Q: What surface does this nanobody cover on its target, a DUF4129 domain-containing protein from Pseudomonadota?

The target sequence is: MGILVLASLVGAAWTLWEQSQHDPWLRLLSRARRKLAAAGVAAPAQAPPRELARLAGQHFGSGPRALALQQWLLQLEQLRYAPVASKAASRQQLATLRREFNHLAWPDR

The starting nanobody is: QVQLVESGGGLVQAGGSLRLSCAASGFTISRKLVAWYRQAPGKEREWVAAIFWIGETTKYADSVKGRFTISRDNAKNTVYLQMNSLKPEDTAVYYCYVYTGGEYWGQGTQVTVSA

A: It covers a loop at target S62 and G63 and the helix running from P64 to Q78, where glutamines mingle with leucines. Numbering is sequential along each chain, with no antibody scheme. All structures and binding effects here are computed, not measured.

Q: Substitutions are all in the binder, and the residues they touch are the target's. The starting design is the current lead. T58, in CDR2, has no steady target contact. Is T58P a predicted improvement?

A: No, it's on par. Proline makes no steady contact either, and the loop apparently tolerates its rigidity. The lead keeps T58.

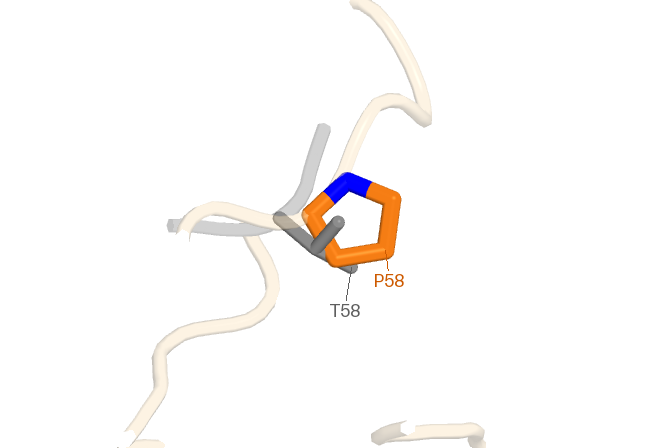
T58P, with no target residue near enough to draw; close-ups show old side chains in gray, new ones in orange and target residues in blue. The close-ups each come from a single predicted structure, whose polar contacts are dashed; the text follows the consensus of the predictions, so the two can differ.

Q: K59 in CDR2 hydrogen-bonds to Q70, while Y97 in CDR3 rests on P64 and bonds to its backbone. Tell me if K59M with Y97H is expected to compromise binding.

A: Yes, severely, so both are dropped. The mutant has no reliable pose. Methionine cannot replace lysine's hydrogen bond and histidine is shorter than tyrosine, but either could be responsible.

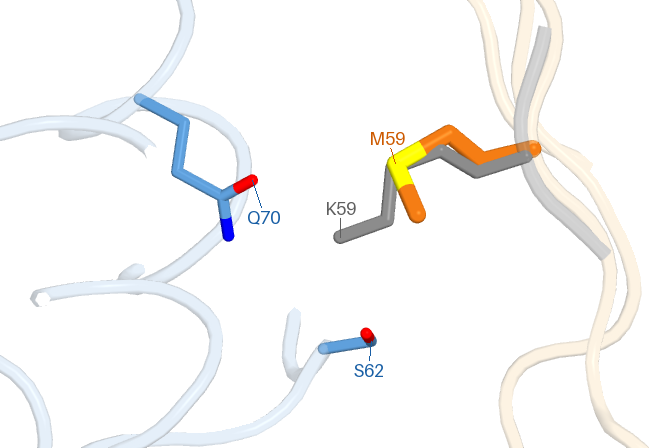
K59M, laid onto the earlier design's pose, with target S62 and Q70.

Q: F52 in CDR2 lies against Q70, Q71 and L74. Does F52L confer improved recognition in the prediction?

A: No, recognition worsens, and F52 stays. The binder's placement becomes uncertain. Leucine is also hydrophobic, so the broad, flat ring probably matters for covering this part of the helix.

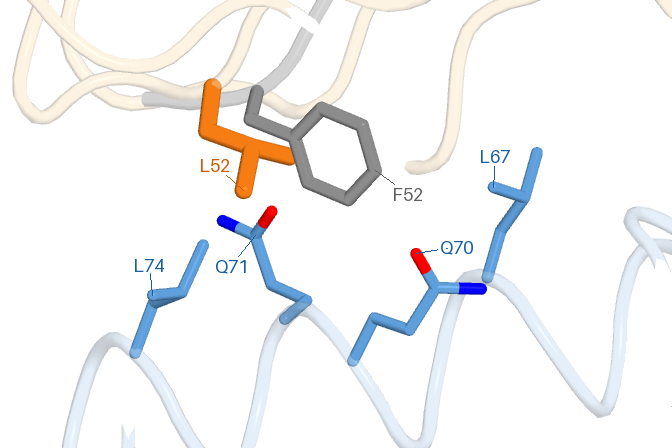
F52L with target L67, Q70, Q71 and L74.

Q: K32 in CDR1 grazes Q71, and K59 bonds to Q70. In what direction, if any, would K32H with K59Q move predicted binding?

A: Downward, so neither is kept. No dependable pose emerges. Both substitutions give up positive charge, but their effects cannot be separated.

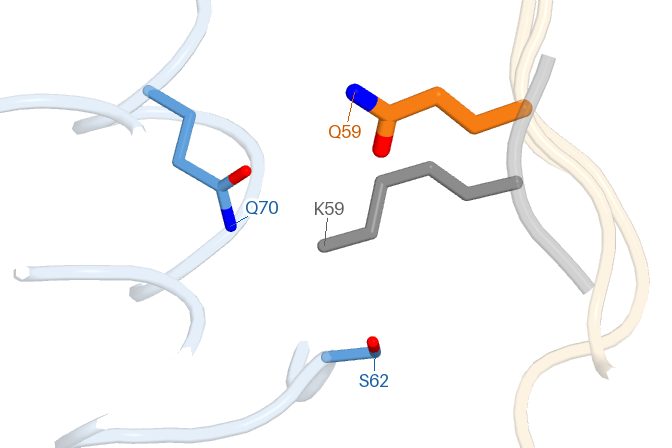
K59Q with target S62 and Q70.

Q: W53 in CDR2 spans Q71, Q75 and Q78. Choose one label for the predicted effect of W53H: beneficial, detrimental, or neutral.

A: Neutral, and W53 remains. Histidine leans on Q75 and hydrogen-bonds to Q78, while its backbone bonds to Q71. Binder F52 gains L67, and Y97 loses its bond to P64. A smaller, polar ring seems adequate among these glutamines.

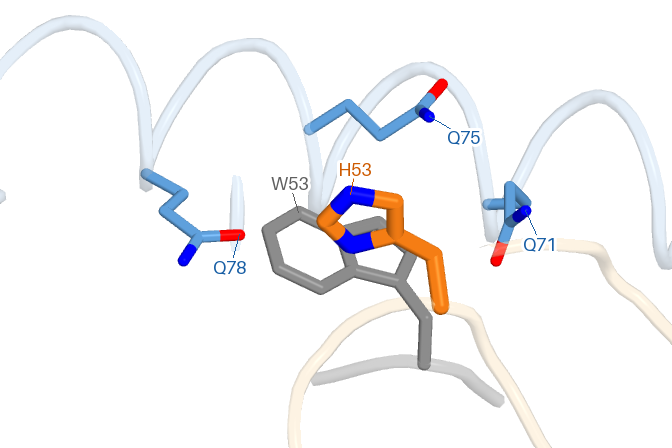
W53H with target Q71, Q75 and Q78.

Q: Together, F52 and W53 cover the helix from Q70 to Q78. Is F52T with W53L predicted to be better, worse, or the same?

A: Far worse, with no trustworthy pose, and the pair is discarded. Removing two neighboring rings probably strips away too much packing surface, though each one's share is unknown.

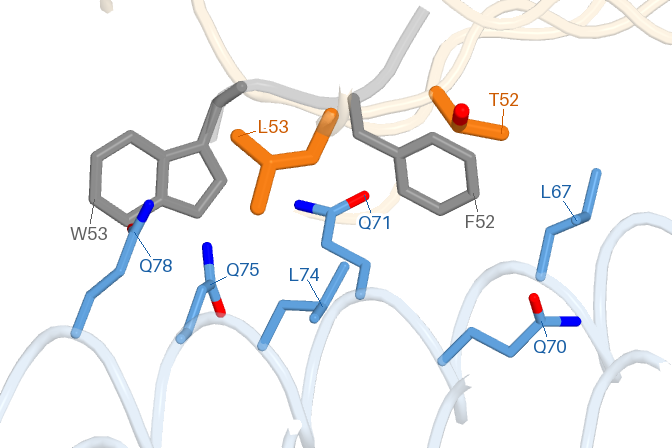
F52T and W53L with target L67, Q70, Q71, L74, Q75 and Q78.

Q: L33 in CDR1 sits against L67 and Q71. Is L33S a predicted improvement over the current lead?

A: No, it's a step backward, so L33 stays. The pose is uncertain. Small, polar serine is presumably a poor partner for the hydrophobic L67.

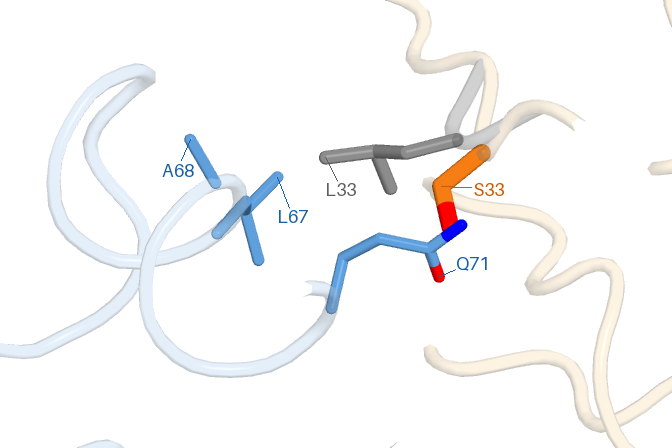
L33S, laid onto the earlier design's pose, with target L67, A68 and Q71.

Q: L33 touches L67 and Q71, and W53 touches Q71, Q75 and Q78. Tell me if L33G with W53Y compromises modelled binding.

A: Yes, binding is compromised, and neither is adopted. Glycine's backbone bonds to Q71, and tyrosine meets Q75 and Q78, bonding to the latter. Binder R31 gains a backbone bond to Q75, K32 a salt bridge to E100, and F52 contact with L67, while Y37 stops packing against G63. The gains may not repay the lost leucine, although tyrosine could also be at fault.

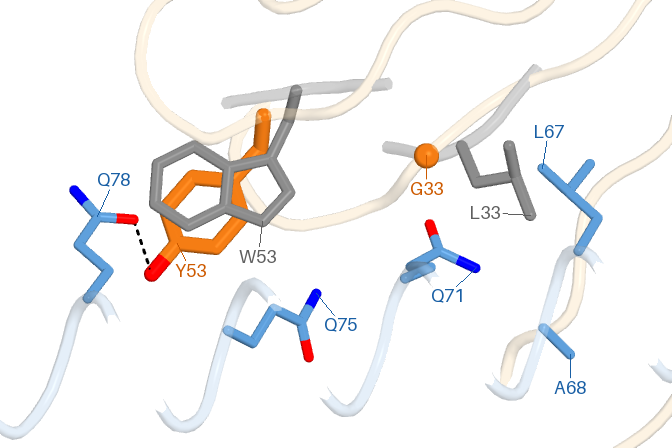
L33G and W53Y with target L67, A68, Q71, Q75 and Q78.

Q: Does L33T, at the same spot against L67 and Q71, confer improved recognition in the prediction?

A: No, recognition worsens sharply, and leucine is retained. No convincing pose is found. Threonine is short and polar, which suggests a need for hydrophobic bulk, but the contacts do not explain why it fares worse than serine.

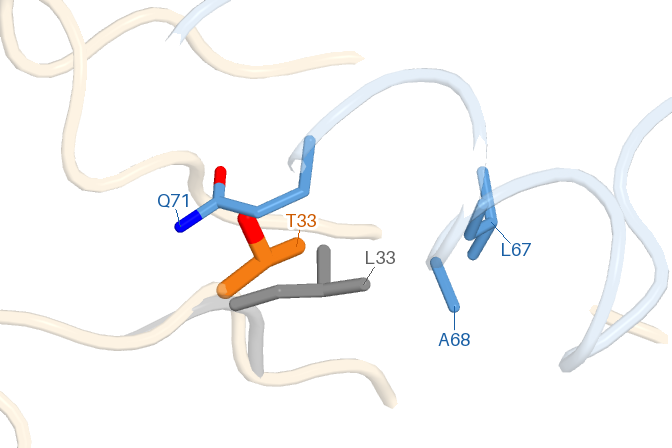
L33T, laid onto the earlier design's pose, with target L67, A68 and Q71.

Q: E103 in CDR3 just brushes P64 and R65. In what direction, if any, would E103F move predicted binding?

A: Upward, and this mutant becomes the current lead. Phenylalanine settles against R65, and binder Y99 picks up L104. The ring may supply packing that glutamate, despite a charge complementary to arginine, hardly offers.

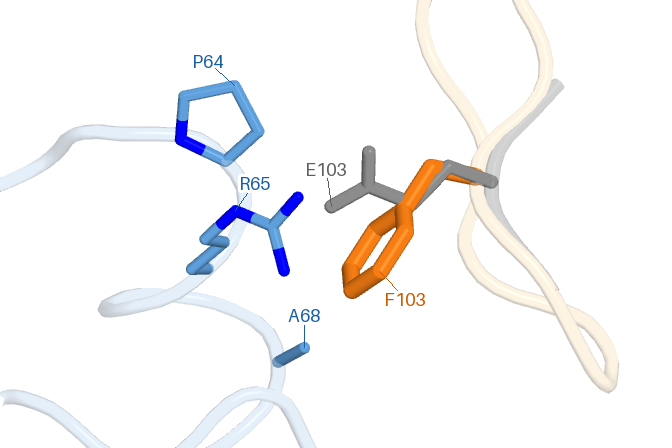
E103F with target P64, R65 and A68.

Q: F52 lies on Q70, Q71 and L74, and F103 on R65. Is F52I with F103V expected to be beneficial, detrimental, or neutral?

A: Strongly detrimental, so both phenylalanines stay. The pose is unreliable. Neither substitution is isolated, but the result fits a preference for a ring at 52.

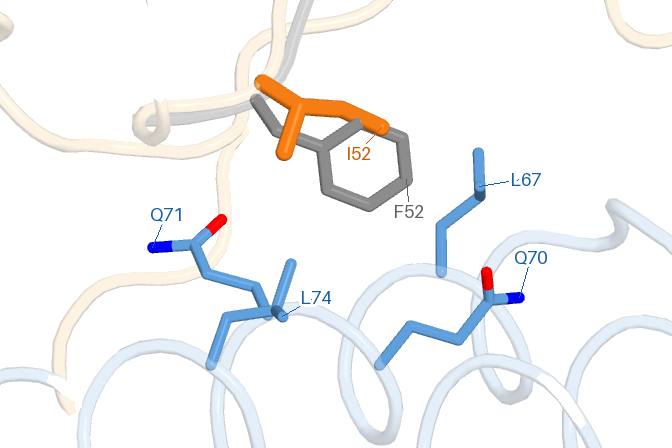
F52I with target L67, Q70, Q71 and L74.

Q: W53 now contacts Q75 and Q78, with a backbone bond to Q71. Is W53F predicted to be better, worse, or the same?

A: About the same, and the lead is unchanged. Phenylalanine keeps only the Q75 contact. As with histidine, the full tryptophan ring appears unnecessary.

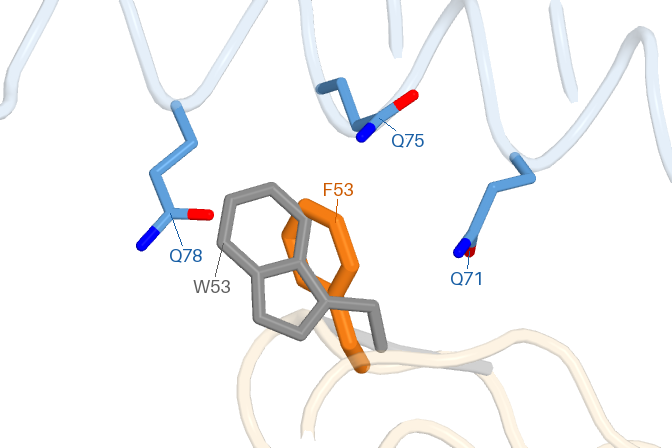
W53F with target Q71, Q75 and Q78.

Q: K32 now has no steady contact, and I54 in CDR2 presses on L74 and Q78. Is K32R with I54V a predicted improvement?

A: Yes, a large one, and both enter the current lead. Arginine only skims Q71 and Q75, and valine skims Q78. Binder L33 gains a backbone bond to Q71, and W53 reaches L74 and bonds to Q78, while F52 loses Q70 and Q71. The loops may be reseating on the helix, but neither substitution can take sole credit.

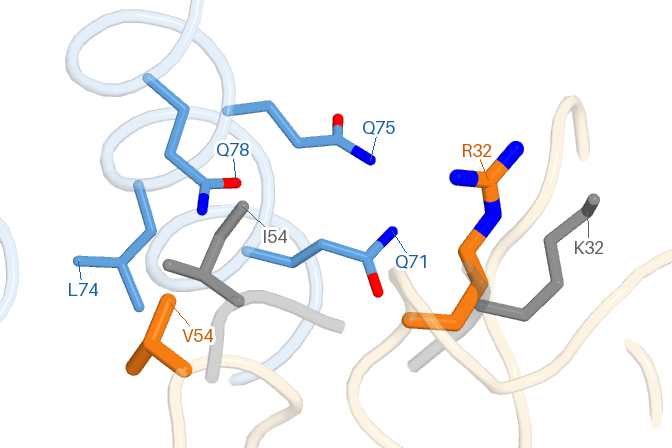
K32R and I54V with target Q71, L74, Q75 and Q78.

Q: L33 touches L67 and Q71 and now has that backbone bond. Tell me if L33I is expected to compromise binding.

A: It doesn't; it strengthens predicted binding and becomes the current lead. Isoleucine keeps those contacts and adds Q70. Binder R31 gains a backbone bond to Q71, and Y99 meets Q71 and bonds to E100. F52 loses L74, W53 its bond to Q78, and K59 its bond to Q70. Isoleucine branches like threonine but preserves leucine's hydrophobic bulk, probably in a better-fitting shape.

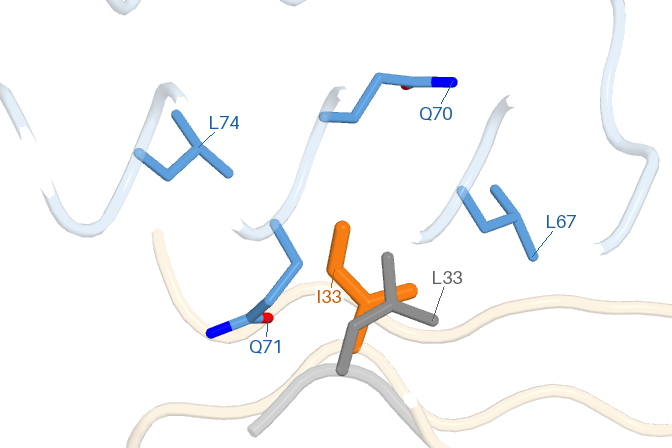
L33I with target L67, Q70, Q71 and L74.

Q: R31 in CDR1 bonds through its backbone to Q71, and F103 now rests on A68. Does R31N with F103E confer improved recognition in the prediction?

A: No; recognition is essentially unaffected, and neither is carried forward. Asparagine keeps the backbone bond and adds a hydrogen bond to Q78. Glutamate hardly reaches P64 and R65, and binder Y37 loses its bond to G63. Asparagine may offset the lost ring, or that ring may matter less in this lead.

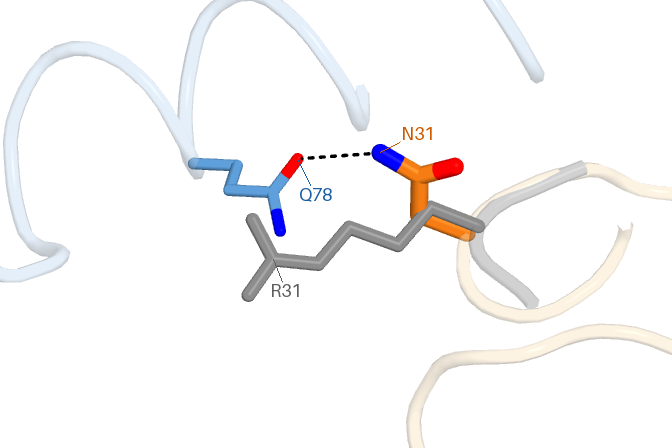
R31N with target Q78.

Q: R32 lightly touches Q71 and Q75. In what direction, if any, would R32Y move predicted binding?

A: Essentially none; it stays put, and R32 is kept. Tyrosine lies against Q71, suggesting that positive charge is dispensable here.

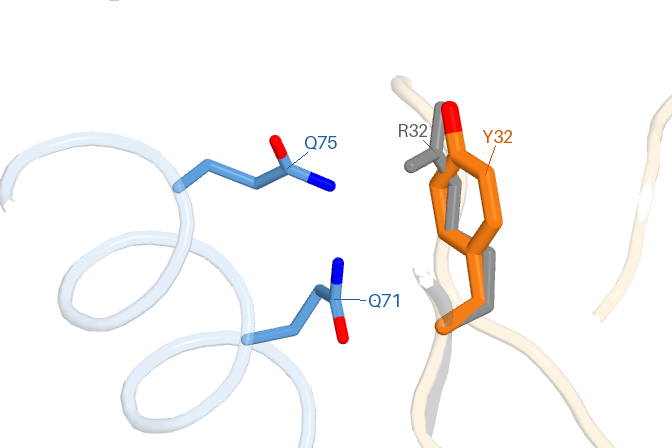
R32Y with target Q71 and Q75.

Q: Which design is best overall?

A: The one carrying K32R, L33I, I54V and E103F, which has a confidently modelled interface and is predicted to bind far better than the start.

Its sequence is: QVQLVESGGGLVQAGGSLRLSCAASGFTISRRIVAWYRQAPGKEREWVAAIFWVGETTKYADSVKGRFTISRDNAKNTVYLQMNSLKPEDTAVYYCYVYTGGFYWGQGTQVTVSA

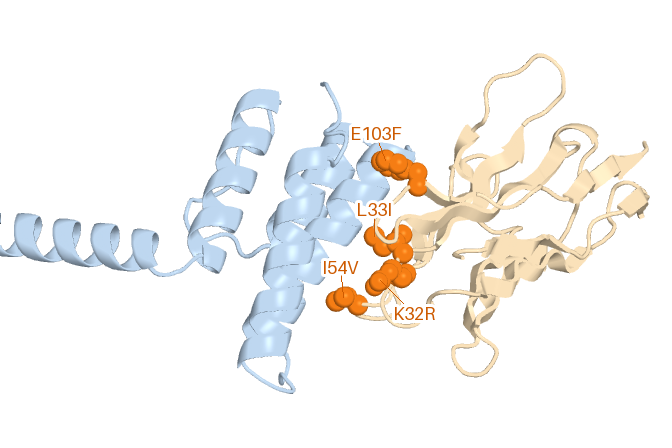
The final complex, with the target in pale blue, the binder in pale orange and side chains that differ from the start as orange spheres.

Q: What does this target want from a binder?

A: The predictions favor hydrophobic bulk at binder position 33, preferably isoleucine, against target L67, Q70 and Q71, and phenylalanine at 52 beside Q70. At 53, tryptophan, histidine and phenylalanine all serve. R32 and V54 are favored as a pair, with valine on R50 and L74, though tyrosine also suits 32. Phenylalanine at 103 helps, at least in the starting design.

Binder Y37, W47, Y97 and W105 hold the target's S62 to P64 stretch, and Y99 reaches A68, Q71, E100 and L104, although none is varied alone. The predictions disfavor small or polar residues at 33 and losing the ring at 52, and they give no reward for extra hydrogen bonds alone.